Researcher: The target is Protein McbG from Escherichia coli: MDIIEKRITKRHLSESELSGVNYYNCIFERIQLDNFNFRDCEFEKCRFVNCSIKNLKLNFFKLIDCEFKDCLLQGVNAADIMFPCTFSLVNCDLRFVDFISLRLQKSIFLSCRFRDCLFEETDLRKSDFTGSEFNNTEFRHSDLSHCDFSMTEGLDINPEINRILSIKIPQEAGLKILKRMGVVVGG

The starting minibinder is: NKKEKMESFLLNLMLRVALRLGIDFDFDDYEQLIAEGAAEFLEKNGFTPEDLELTEENRKKIRDFFYEHPEELFDYVRKYVEEKKKQ

Co-folded model of the target and the binder:
């Protein structure tokens, strides 16, 4: 079933599971989802604005050219997400969200708050994290080369297990990298 | 469909293996050829059509095989893509 250029309301999502639904150029505004399942669903050119999405289950899921703005995302695990996967996050709060084995080059993750999140085996090259905050959030076996981490807080990157060629980072993050490499910084 | 799902699985798995093991590989612009090359690599190494169905057991078998033969996999797919680009 294809849904094109619609404003999606809570009534469209009244059940706890949807299967085989394709959304194109739709707007999800002020939607609250908890323990919701999307199976074999596609979202292309969709915008999620001021949404609260918790404990989301995704199976055989496509996310193409989507934008999340002013959203809360908690407990999201994207099992079997379809390749390719493209999206942006602007001013979003994320907690317990795992980005695993994703190709997210040139992604936009502006002014977001990442708490207890994981980026693992993810290609993030040339992505923009400007203004974002990180708390207990880890990058593992990922390519962060040419990322812009300007004006970020709490960034802690292990250079031994991530690629970090030409990253732009605040001075605090640079000192943490040096400390992880065994460098004693002082005057 | 089943073919698209398998291709997506193989692409995601290859990306995961490459990043985990530090293997330099270009995933841009030829995703379908990359997936086809990976599937052909599996078939030439004894995987049957039934082995390529997306069950939990088969996914684990393929994952383990890619981690055991990473250089052969990426060399094979690299050559496959280069040859198909010329056609």
């Amino acid at each position: 079933m294809d849904i094109i250029e619609k404003r999606i309301t809570k009534r469209h999502l009244s059940e706890s599971e949807l299967s085989g639904v394709n959304y194109y150029n739709c707007i999800f505004e002020r939607i609250q989802l908890d323990n919701f399942n999307f199976r074999d669903c596609e979202f292309e050119k969709c915008r999620f604005v001021n949404c609260s999405i918790k404990n989301l289950k995704l199976n055989f899921f496509k996310l193409i050219d989507c934008e999340f703005k002013d959203c809360l995302l908690q407990g999201v695990n994207a099992a079997d997400i379809m390749f390719p996967c493209t999206f942006s996050l602007v001013n979003c709060d994320l907690r317990f969200v795992d980005f695993i084995s994703l190709r997210l080059q040139k992604s936009i993750f502006l002014s977001c708050r990442f708490r207890d999140c994981l980026f693992e085996e993810t290609d993030l090259r040339k992505s923009d994290f400007t203004g974002s905050e990180f708390n207990n959030t880890e990058f593992r076996h990922s390519d962060l080369s040419h990322c812009d981490f300007s004006m970020t807080e709490g960034l802690d990157i292990n250079p031994e297990i991530n690629r970090i060629l030409s990253i732009k980072i605040p001075q605090e993050a640079g000192l943490k990298i040096l400390k992880r490499m065994g460098v004693v910084v002082g005057g | 469909n089943k073919k698209e799902k398998m291709e997506s699985f193989l692409l995601n798995l290859m990306l995961r293996v490459a990043l985990r093991l530090g293997i330099d590989f270009d995933f841009d612009d030829y995703e379908q050829l990359i997936a086809e090359g990976a599937a052909e690599f599996l078939e030439k190494n004894g995987f049957t059509p039934e082995d390529l169905e997306l069950t939990e057991e088969n996914r684990k078998k393929i994952r383990d095989f890619f981690y055991e033969h990473p250089e052969e996999l990426f060399d094979y797919v690299r050559k496959y893509v280069e040859e198909k680009k010329k056609q």

Modeller: Every structure and binding outcome here is predicted by computation rather than measured.

Researcher: What does p.Leu19Arg + p.Asp28Ser do to the binder?

Modeller: The modelled interaction gets weaker, so the starting design stays. A hydrophobic side chain in the binder's first helix becomes positive, and a loop loses a negative charge. Neither design has a reliable placement on the target, so contacts cannot explain the result.

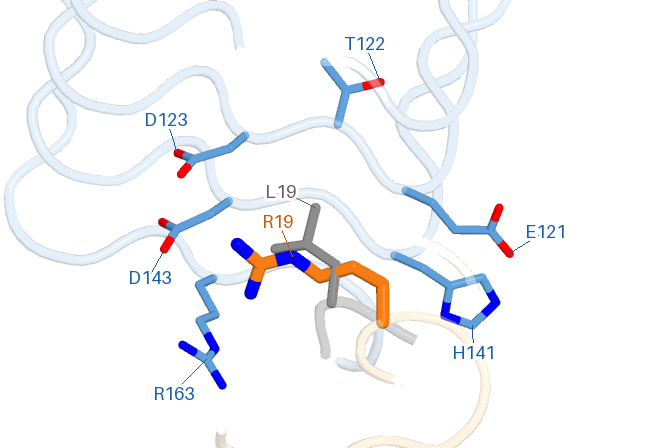
Binder substitution p.Leu19Arg, with the old side chain gray, the new one orange, and target residues including Glu121, Thr122 and Asp123 blue. The close-ups each come from a single predicted structure, whose polar contacts are dashed; the discussion ignores those that don't recur across predictions.

Researcher: And p.Leu15Asn + p.Leu21Ala?

Modeller: Predicted strength is about the same, and neither is kept. Two first-helix leucines give way to a polar residue and a small one, and where the binder sits remains uncertain.

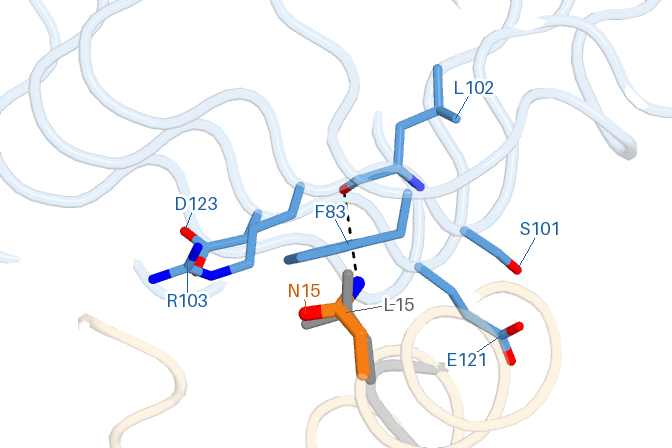
Binder p.Leu15Asn with target Phe83, Ser101, Leu102 and Arg103.

Researcher: What about p.Lys5Ile + p.Glu31Phe?

Modeller: The modelled interaction hardly changes, so the pair is dropped. Each of the binder's first two helices trades a charge for a hydrophobic group, without settling the complex into a trustworthy arrangement.

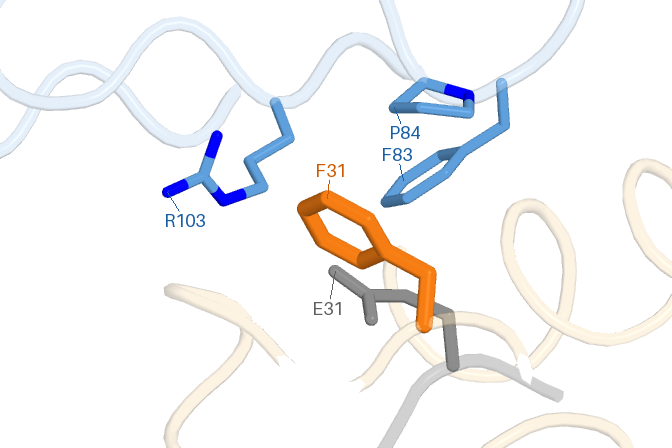
Binder p.Glu31Phe with target Phe83, Pro84 and Arg103.

Researcher: How does p.Leu19Ser fare alone?

Modeller: It weakens the modelled interaction and is discarded. There are still no dependable contacts to read, but this single substitution suggests that leucine's bulk or hydrophobicity matters at binder position 19.

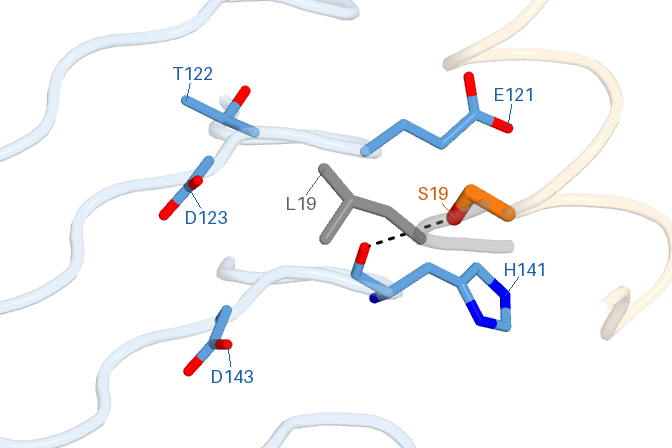
Binder p.Leu19Ser with target Glu121, Thr122 and His141.

Researcher: What happens with p.Asn12Lys + p.Arg16Lys?

Modeller: The modelled interaction gets slightly stronger, making this the best design so far. The binder now has a credible placement, with its first helix against the target. Its Lys12 hydrogen-bonds to the backbone of target Ala79 and Ile81 and rests against Phe83, while its Lys16 forms a salt bridge with target Glu121. Lysine plausibly suits position 12 because its amino group can reach backbone carbonyls while its carbon chain lies along a ring. Both substitutions carry forward, and neither can be credited alone.

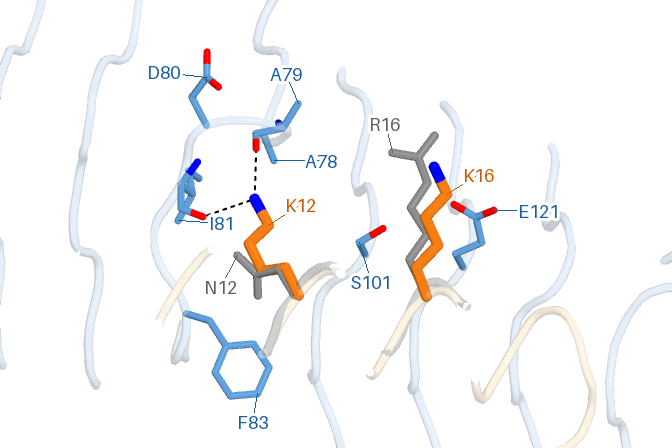
Binder p.Asn12Lys + p.Arg16Lys with target Ala79, Ile81, Phe83 and Glu121.

Researcher: On that design, what does p.Leu13Ala + p.Glu31Ala do?

Modeller: It leaves predicted strength about level and is not kept. Binder position 13 has no lasting target contact with either residue. Binder Glu31 had a salt bridge to target Arg103, whereas alanine only grazes target Phe83. The binder's Lys16 also loses its salt bridge, but its Arg20 gains contact with target Glu121 and a hydrogen bond to His141, which may compensate.

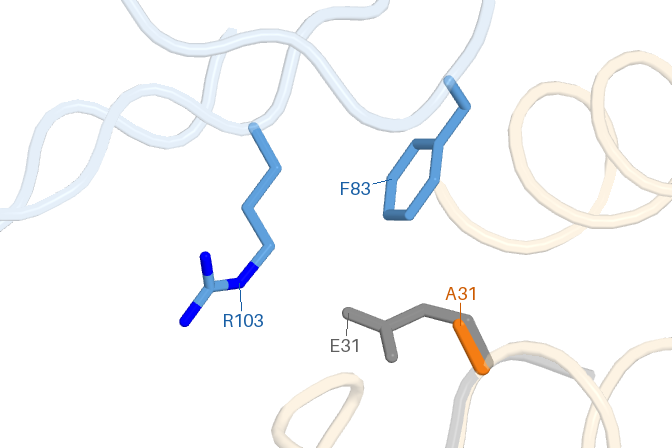
Binder p.Glu31Ala with target Phe83 and Arg103.

Researcher: And p.Ser8Trp + p.Leu19Asn?

Modeller: The modelled interaction is weaker, so both are dropped. Binder Ser8, in the first helix, sat against target Met82 and hydrogen-bonded to the Phe83 backbone, while binder Leu19 lay against target Glu121 and Thr122. The variant has no reliable placement. Tryptophan may be too bulky, or asparagine a poor stand-in for leucine; this round cannot separate the two.

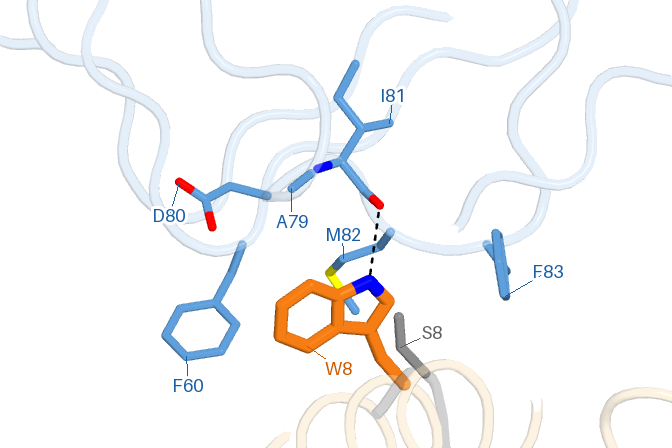
Binder p.Ser8Trp with target Phe60, Met82 and Phe83.

Researcher: What comes of p.Lys5Met + p.Leu19Gln?

Modeller: A weaker modelled interaction, and neither is retained. Binder Lys5 had paired with target Asp40 and touched Phe60 and Met82. Methionine cannot make that salt bridge, and glutamine puts a polar amide where binder Leu19 was. Either could contribute, but the new arrangement is too uncertain to tell.

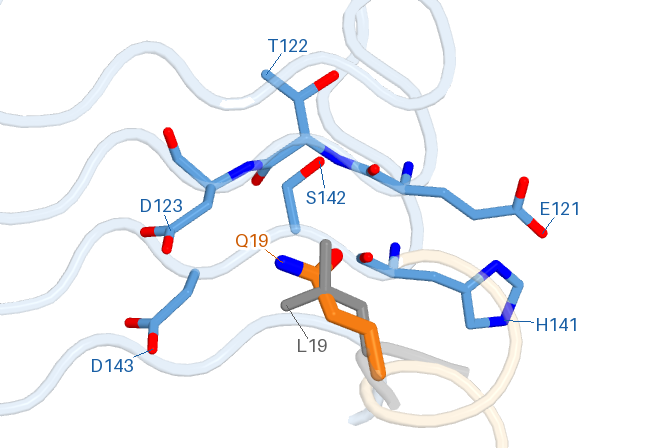
Binder p.Leu19Gln with target Glu121, Thr122 and Asp123.

Researcher: What about p.Lys5Arg?

Modeller: Predicted strength holds steady, so lysine stays. Arginine preserves the salt bridge to target Asp40 and the contact with Phe60, though not that with Met82. Binder Leu15 picks up target Ser101, and binder Arg20 reaches target Glu121 and His141, with no clear net benefit.

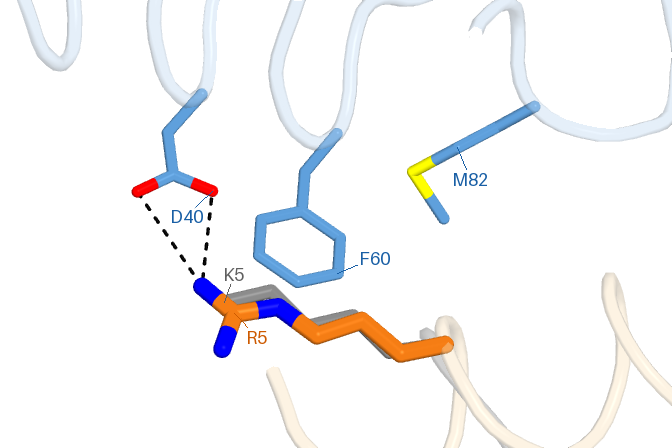
Binder p.Lys5Arg with target Asp40, Phe60 and Met82.

Researcher: And p.Lys5Arg + p.Ile34Met?

Modeller: Together they strengthen the modelled interaction, and both join the best design so far. Binder Arg5 again meets target Asp40 and Phe60, while position 34, in the binder's second helix, has no persistent target contact before or after. Binder Leu15 shifts from target Arg103 to Ser101, binder Arg20 gains a hydrogen bond to target His141, and binder Asp28 loses its salt bridge to target Arg103. Since arginine alone made little difference, methionine may help indirectly, perhaps by altering how the helices fit together.

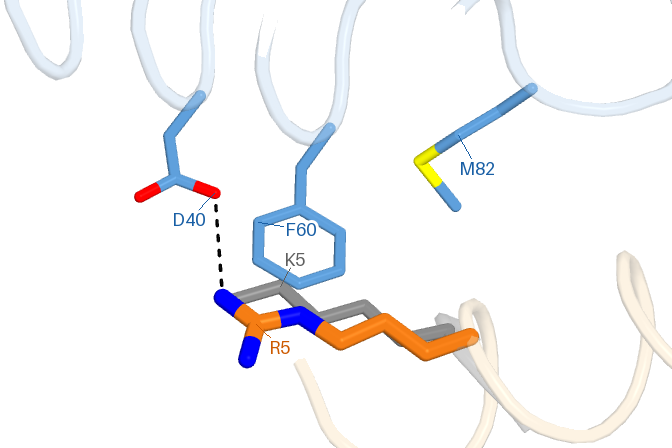
Binder p.Lys5Arg beside target Asp40, Phe60 and Met82.

Researcher: How does p.Asp24Glu turn out?

Modeller: The modelled interaction weakens, so aspartate remains. Neither residue at this binder loop position holds a regular contact with the target. Binder Asp28, Asp29 and Glu31 actually gain contacts with target Arg103, so the contacts do not explain the loss.

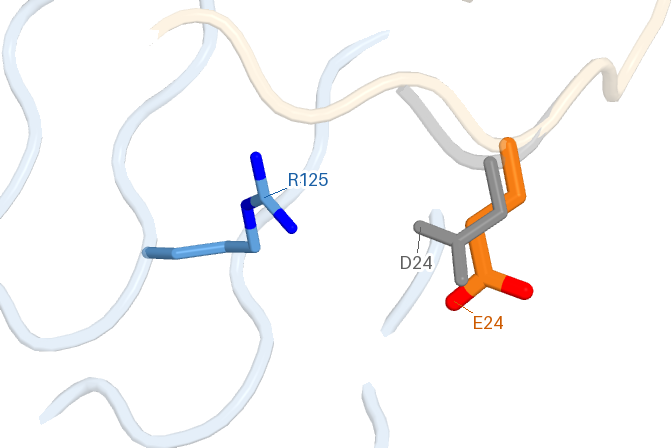
Binder p.Asp24Glu with target Arg125.

Researcher: What does p.Leu19Asn + p.Asp26Tyr do?

Modeller: It makes the modelled interaction far weaker and is discarded. Binder Leu19 had nestled against target Glu121 and Thr122, while Asp26 in the binder's loop only brushed target Arg125. Now the binder cannot be placed with confidence. Earlier rounds cast suspicion on losing the leucine, although exchanging a small acid for a bulky ring may add to the cost.

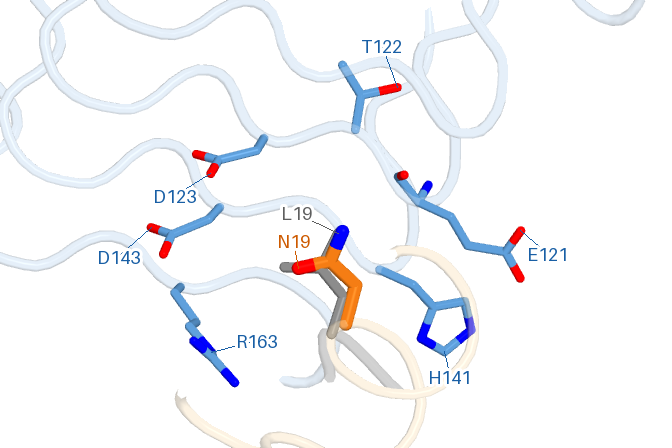
Binder p.Leu19Asn with target Glu121, Thr122 and His141.

Researcher: And p.Arg20Tyr + p.Gly22Glu?

Modeller: Predicted strength falls sharply, and neither is kept. Binder Arg20 had salt bridges to target Glu120 and Glu121 and a hydrogen bond to His141; the variant has no dependable placement. Tyrosine removes the charge facing those acids, and glutamate may restrict a binder loop where glycine allowed a tight turn. Which matters more is unresolved.

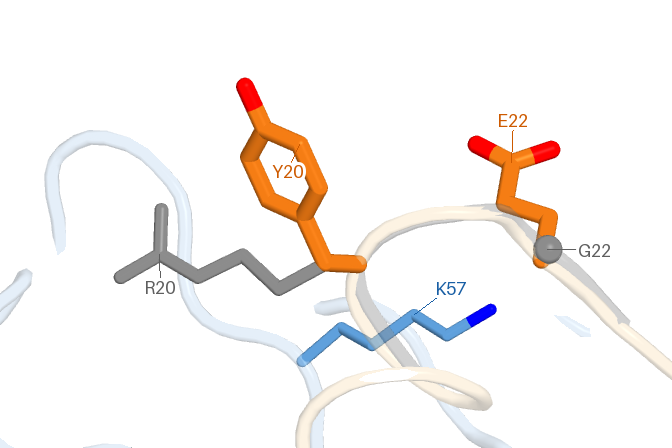
Binder p.Arg20Tyr + p.Gly22Glu, with the old binder laid onto the new pose and target Lys57 drawn.

Researcher: What happens with the reversal p.Arg5Lys?

Modeller: The modelled interaction gets weaker, so arginine stays. Lysine still reaches target Asp40 and Phe60. Elsewhere, binder Ser8 no longer presses against target Phe83, nor binder Lys12 against target Ser101, though other contacts appear. Arginine thus seems useful alongside binder Met34, despite being neutral with Ile34. Its own contacts do not explain that dependence.

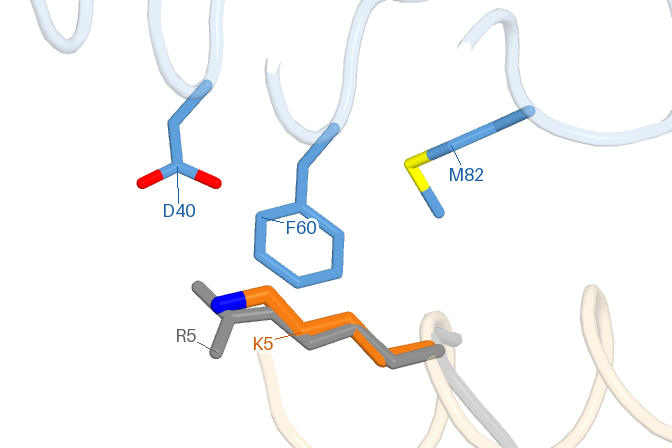
Binder p.Arg5Lys with target Asp40, Phe60 and Met82.

Researcher: What about p.Glu31Trp?

Modeller: The modelled interaction becomes far stronger, and this is now the best design so far. Glu31, in the binder's second helix, touched target Phe83 and formed a salt bridge with Arg103. Tryptophan gives up that bridge and lies against target Phe83 and Pro84, while the backbone of binder Phe25 gains a hydrogen bond to target Arg125. Covering those nonpolar rings with a broad aromatic side chain is probably worth more than the charge pair. Phenylalanine here brought no gain earlier, but it came with another substitution in a design with no settled placement.

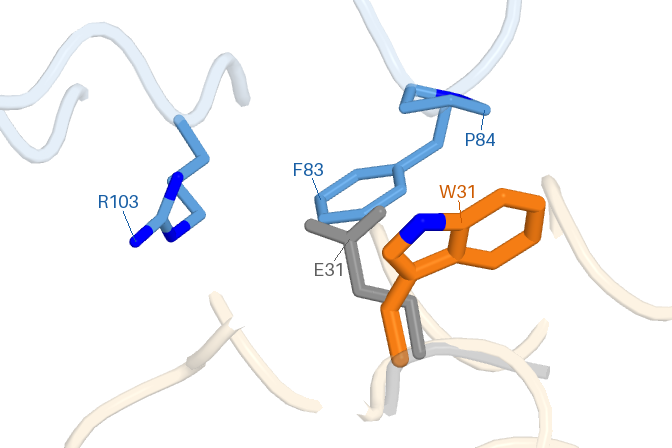
Binder p.Glu31Trp with target Phe83, Pro84 and Arg103.

Researcher: How does p.Lys12Phe + p.Arg20Leu fare?

Modeller: A much weaker modelled interaction rules the pair out. Binder Phe12 touches target Ile81, Met82, Phe83, Ser101 and Leu102, but cannot supply lysine's hydrogen bonds to the target backbone. Binder Leu20 stays against target Glu121 and His141 without arginine's salt bridges or hydrogen bond. Nonpolar contact apparently fails to replace the polar interactions, though neither substitution is isolated.

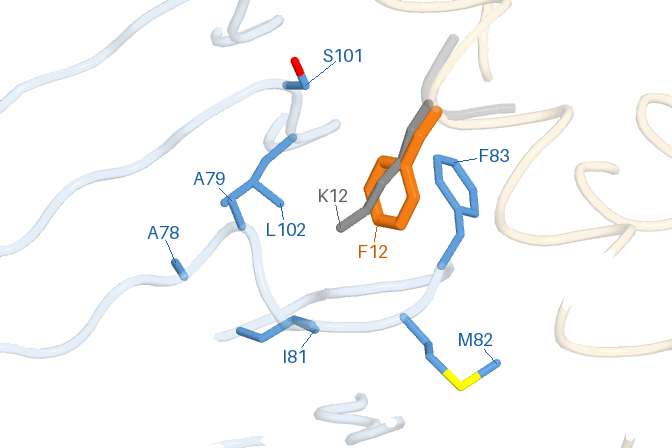
Binder p.Lys12Phe with target Ala79, Ile81, Met82 and Phe83.

Researcher: And p.Lys16Arg + p.Leu54Asp?

Modeller: The modelled interaction is essentially unchanged, so neither carries forward. Binder Arg16 adds a salt bridge to target Glu121, which lysine already touched, and Asp54 in a binder loop skims target Phe60, where leucine had no lasting contact. Binder Asp29 gains a salt bridge to target Arg103, while binder Asp26 loses its hydrogen bond to target Gln105. Extra charge pairs may yield little when water competes for them.

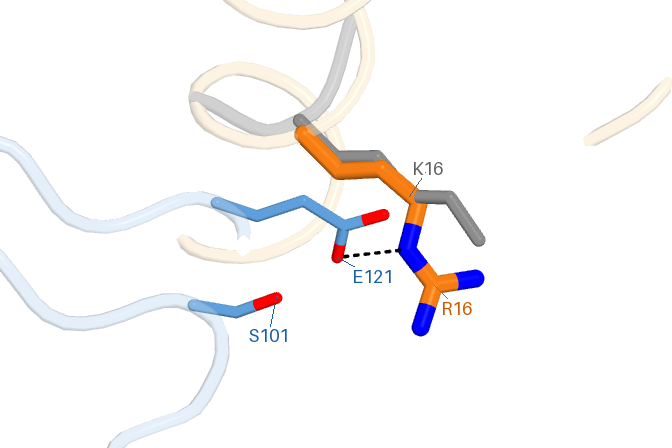
Binder p.Lys16Arg with target Ser101 and Glu121.

Researcher: What does p.Arg20Gly do?

Modeller: Predicted strength barely moves, and arginine is retained. Glycine loses the salt bridges to target Glu120 and Glu121 and scarcely reaches His141. New contacts may compensate, including binder Leu15 with target Phe83 and a salt bridge from binder Asp24 to target Arg163. Binder Arg20 therefore looks dispensable. The large losses in the paired rounds that replaced it more likely reflect the partner substitutions, or tyrosine and leucine themselves.

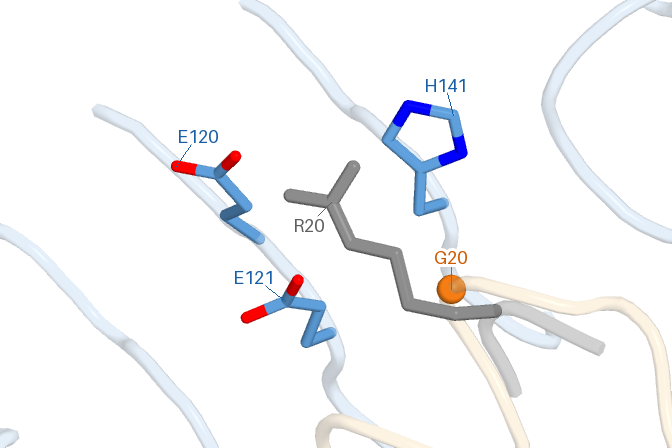
Binder p.Arg20Gly with target Glu120, Glu121 and His141.

Researcher: And p.Leu19Ser + p.Ile23Gln?

Modeller: The modelled interaction gets far weaker, and both are dropped. Binder Ser19 still touches target Glu121 but loses Thr122, and the binder's loop position 23 loses its faint contact with target Arg163. Binder Lys12 parts from target Phe83, and the backbones of binder Phe25 and Phe27 lose hydrogen bonds to target Arg125 and Arg103, although binder Asp26 gains contacts there. This fits Leu19 helping to seat the wider interface, but glutamine may share the blame.

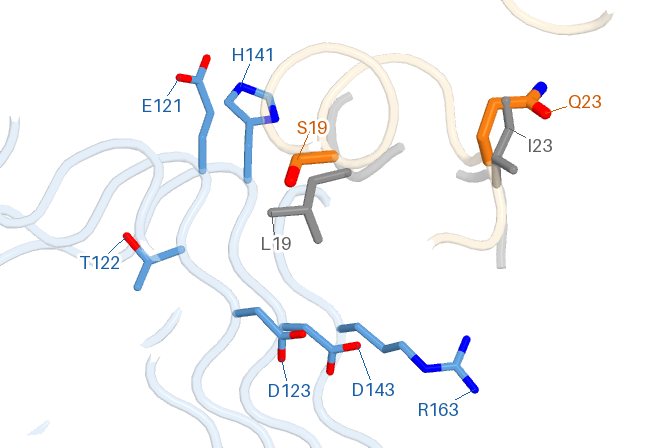
Binder p.Leu19Ser + p.Ile23Gln with target Glu121, Thr122 and Arg163.

Researcher: Which design is best overall?

Modeller: The one carrying p.Lys5Arg + p.Asn12Lys + p.Arg16Lys + p.Glu31Trp + p.Ile34Met. Its modelled interaction is far stronger than the starting design's, with moderate confidence in the interface. Its sequence is: NKKERMESFLLKLMLKVALRLGIDFDFDDYWQLMAEGAAEFLEKNGFTPEDLELTEENRKKIRDFFYEHPEELFDYVRKYVEEKKKQ

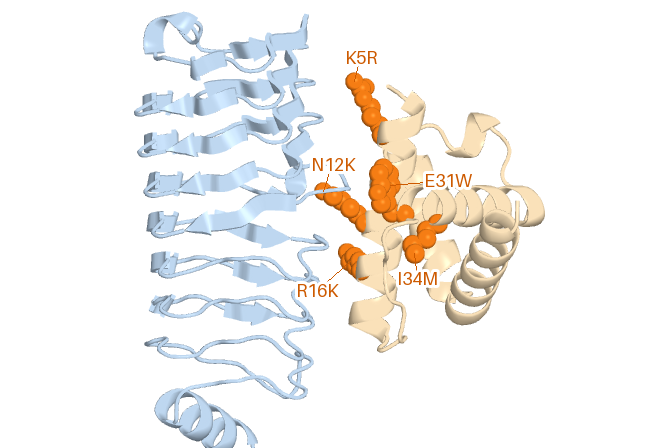
The whole final complex, with the target pale blue, the binder pale orange and side chains that differ from the start as orange spheres.

Researcher: What does this target want from a binder?

Modeller: The predictions favor a helix that runs from target Asp40 and Phe60, across Phe83, to Glu121. On the binder, that means arginine at position 5, accompanied by Met34; a small hydrogen-bonding serine at 8; lysine at 12 to reach the target backbone, with Lys16 beside target Glu121; and leucine at 19 against target Glu121 and Thr122. The clearest single gain comes from tryptophan at binder position 31, covering target Phe83 and Pro84. Binder loop residues 25 to 27 add polar contacts with target Arg103, Gln105 and Arg125.

The predictions argue against polar or charged residues at binder position 19 and against lengthening binder Asp24 to glutamate. Less certainly, because they came in pairs, they disfavor bulky aromatics at binder positions 8 and 12 and glutamate at 22. Salt bridges alone are a poor guide here, since they can come and go with little change in predicted strength.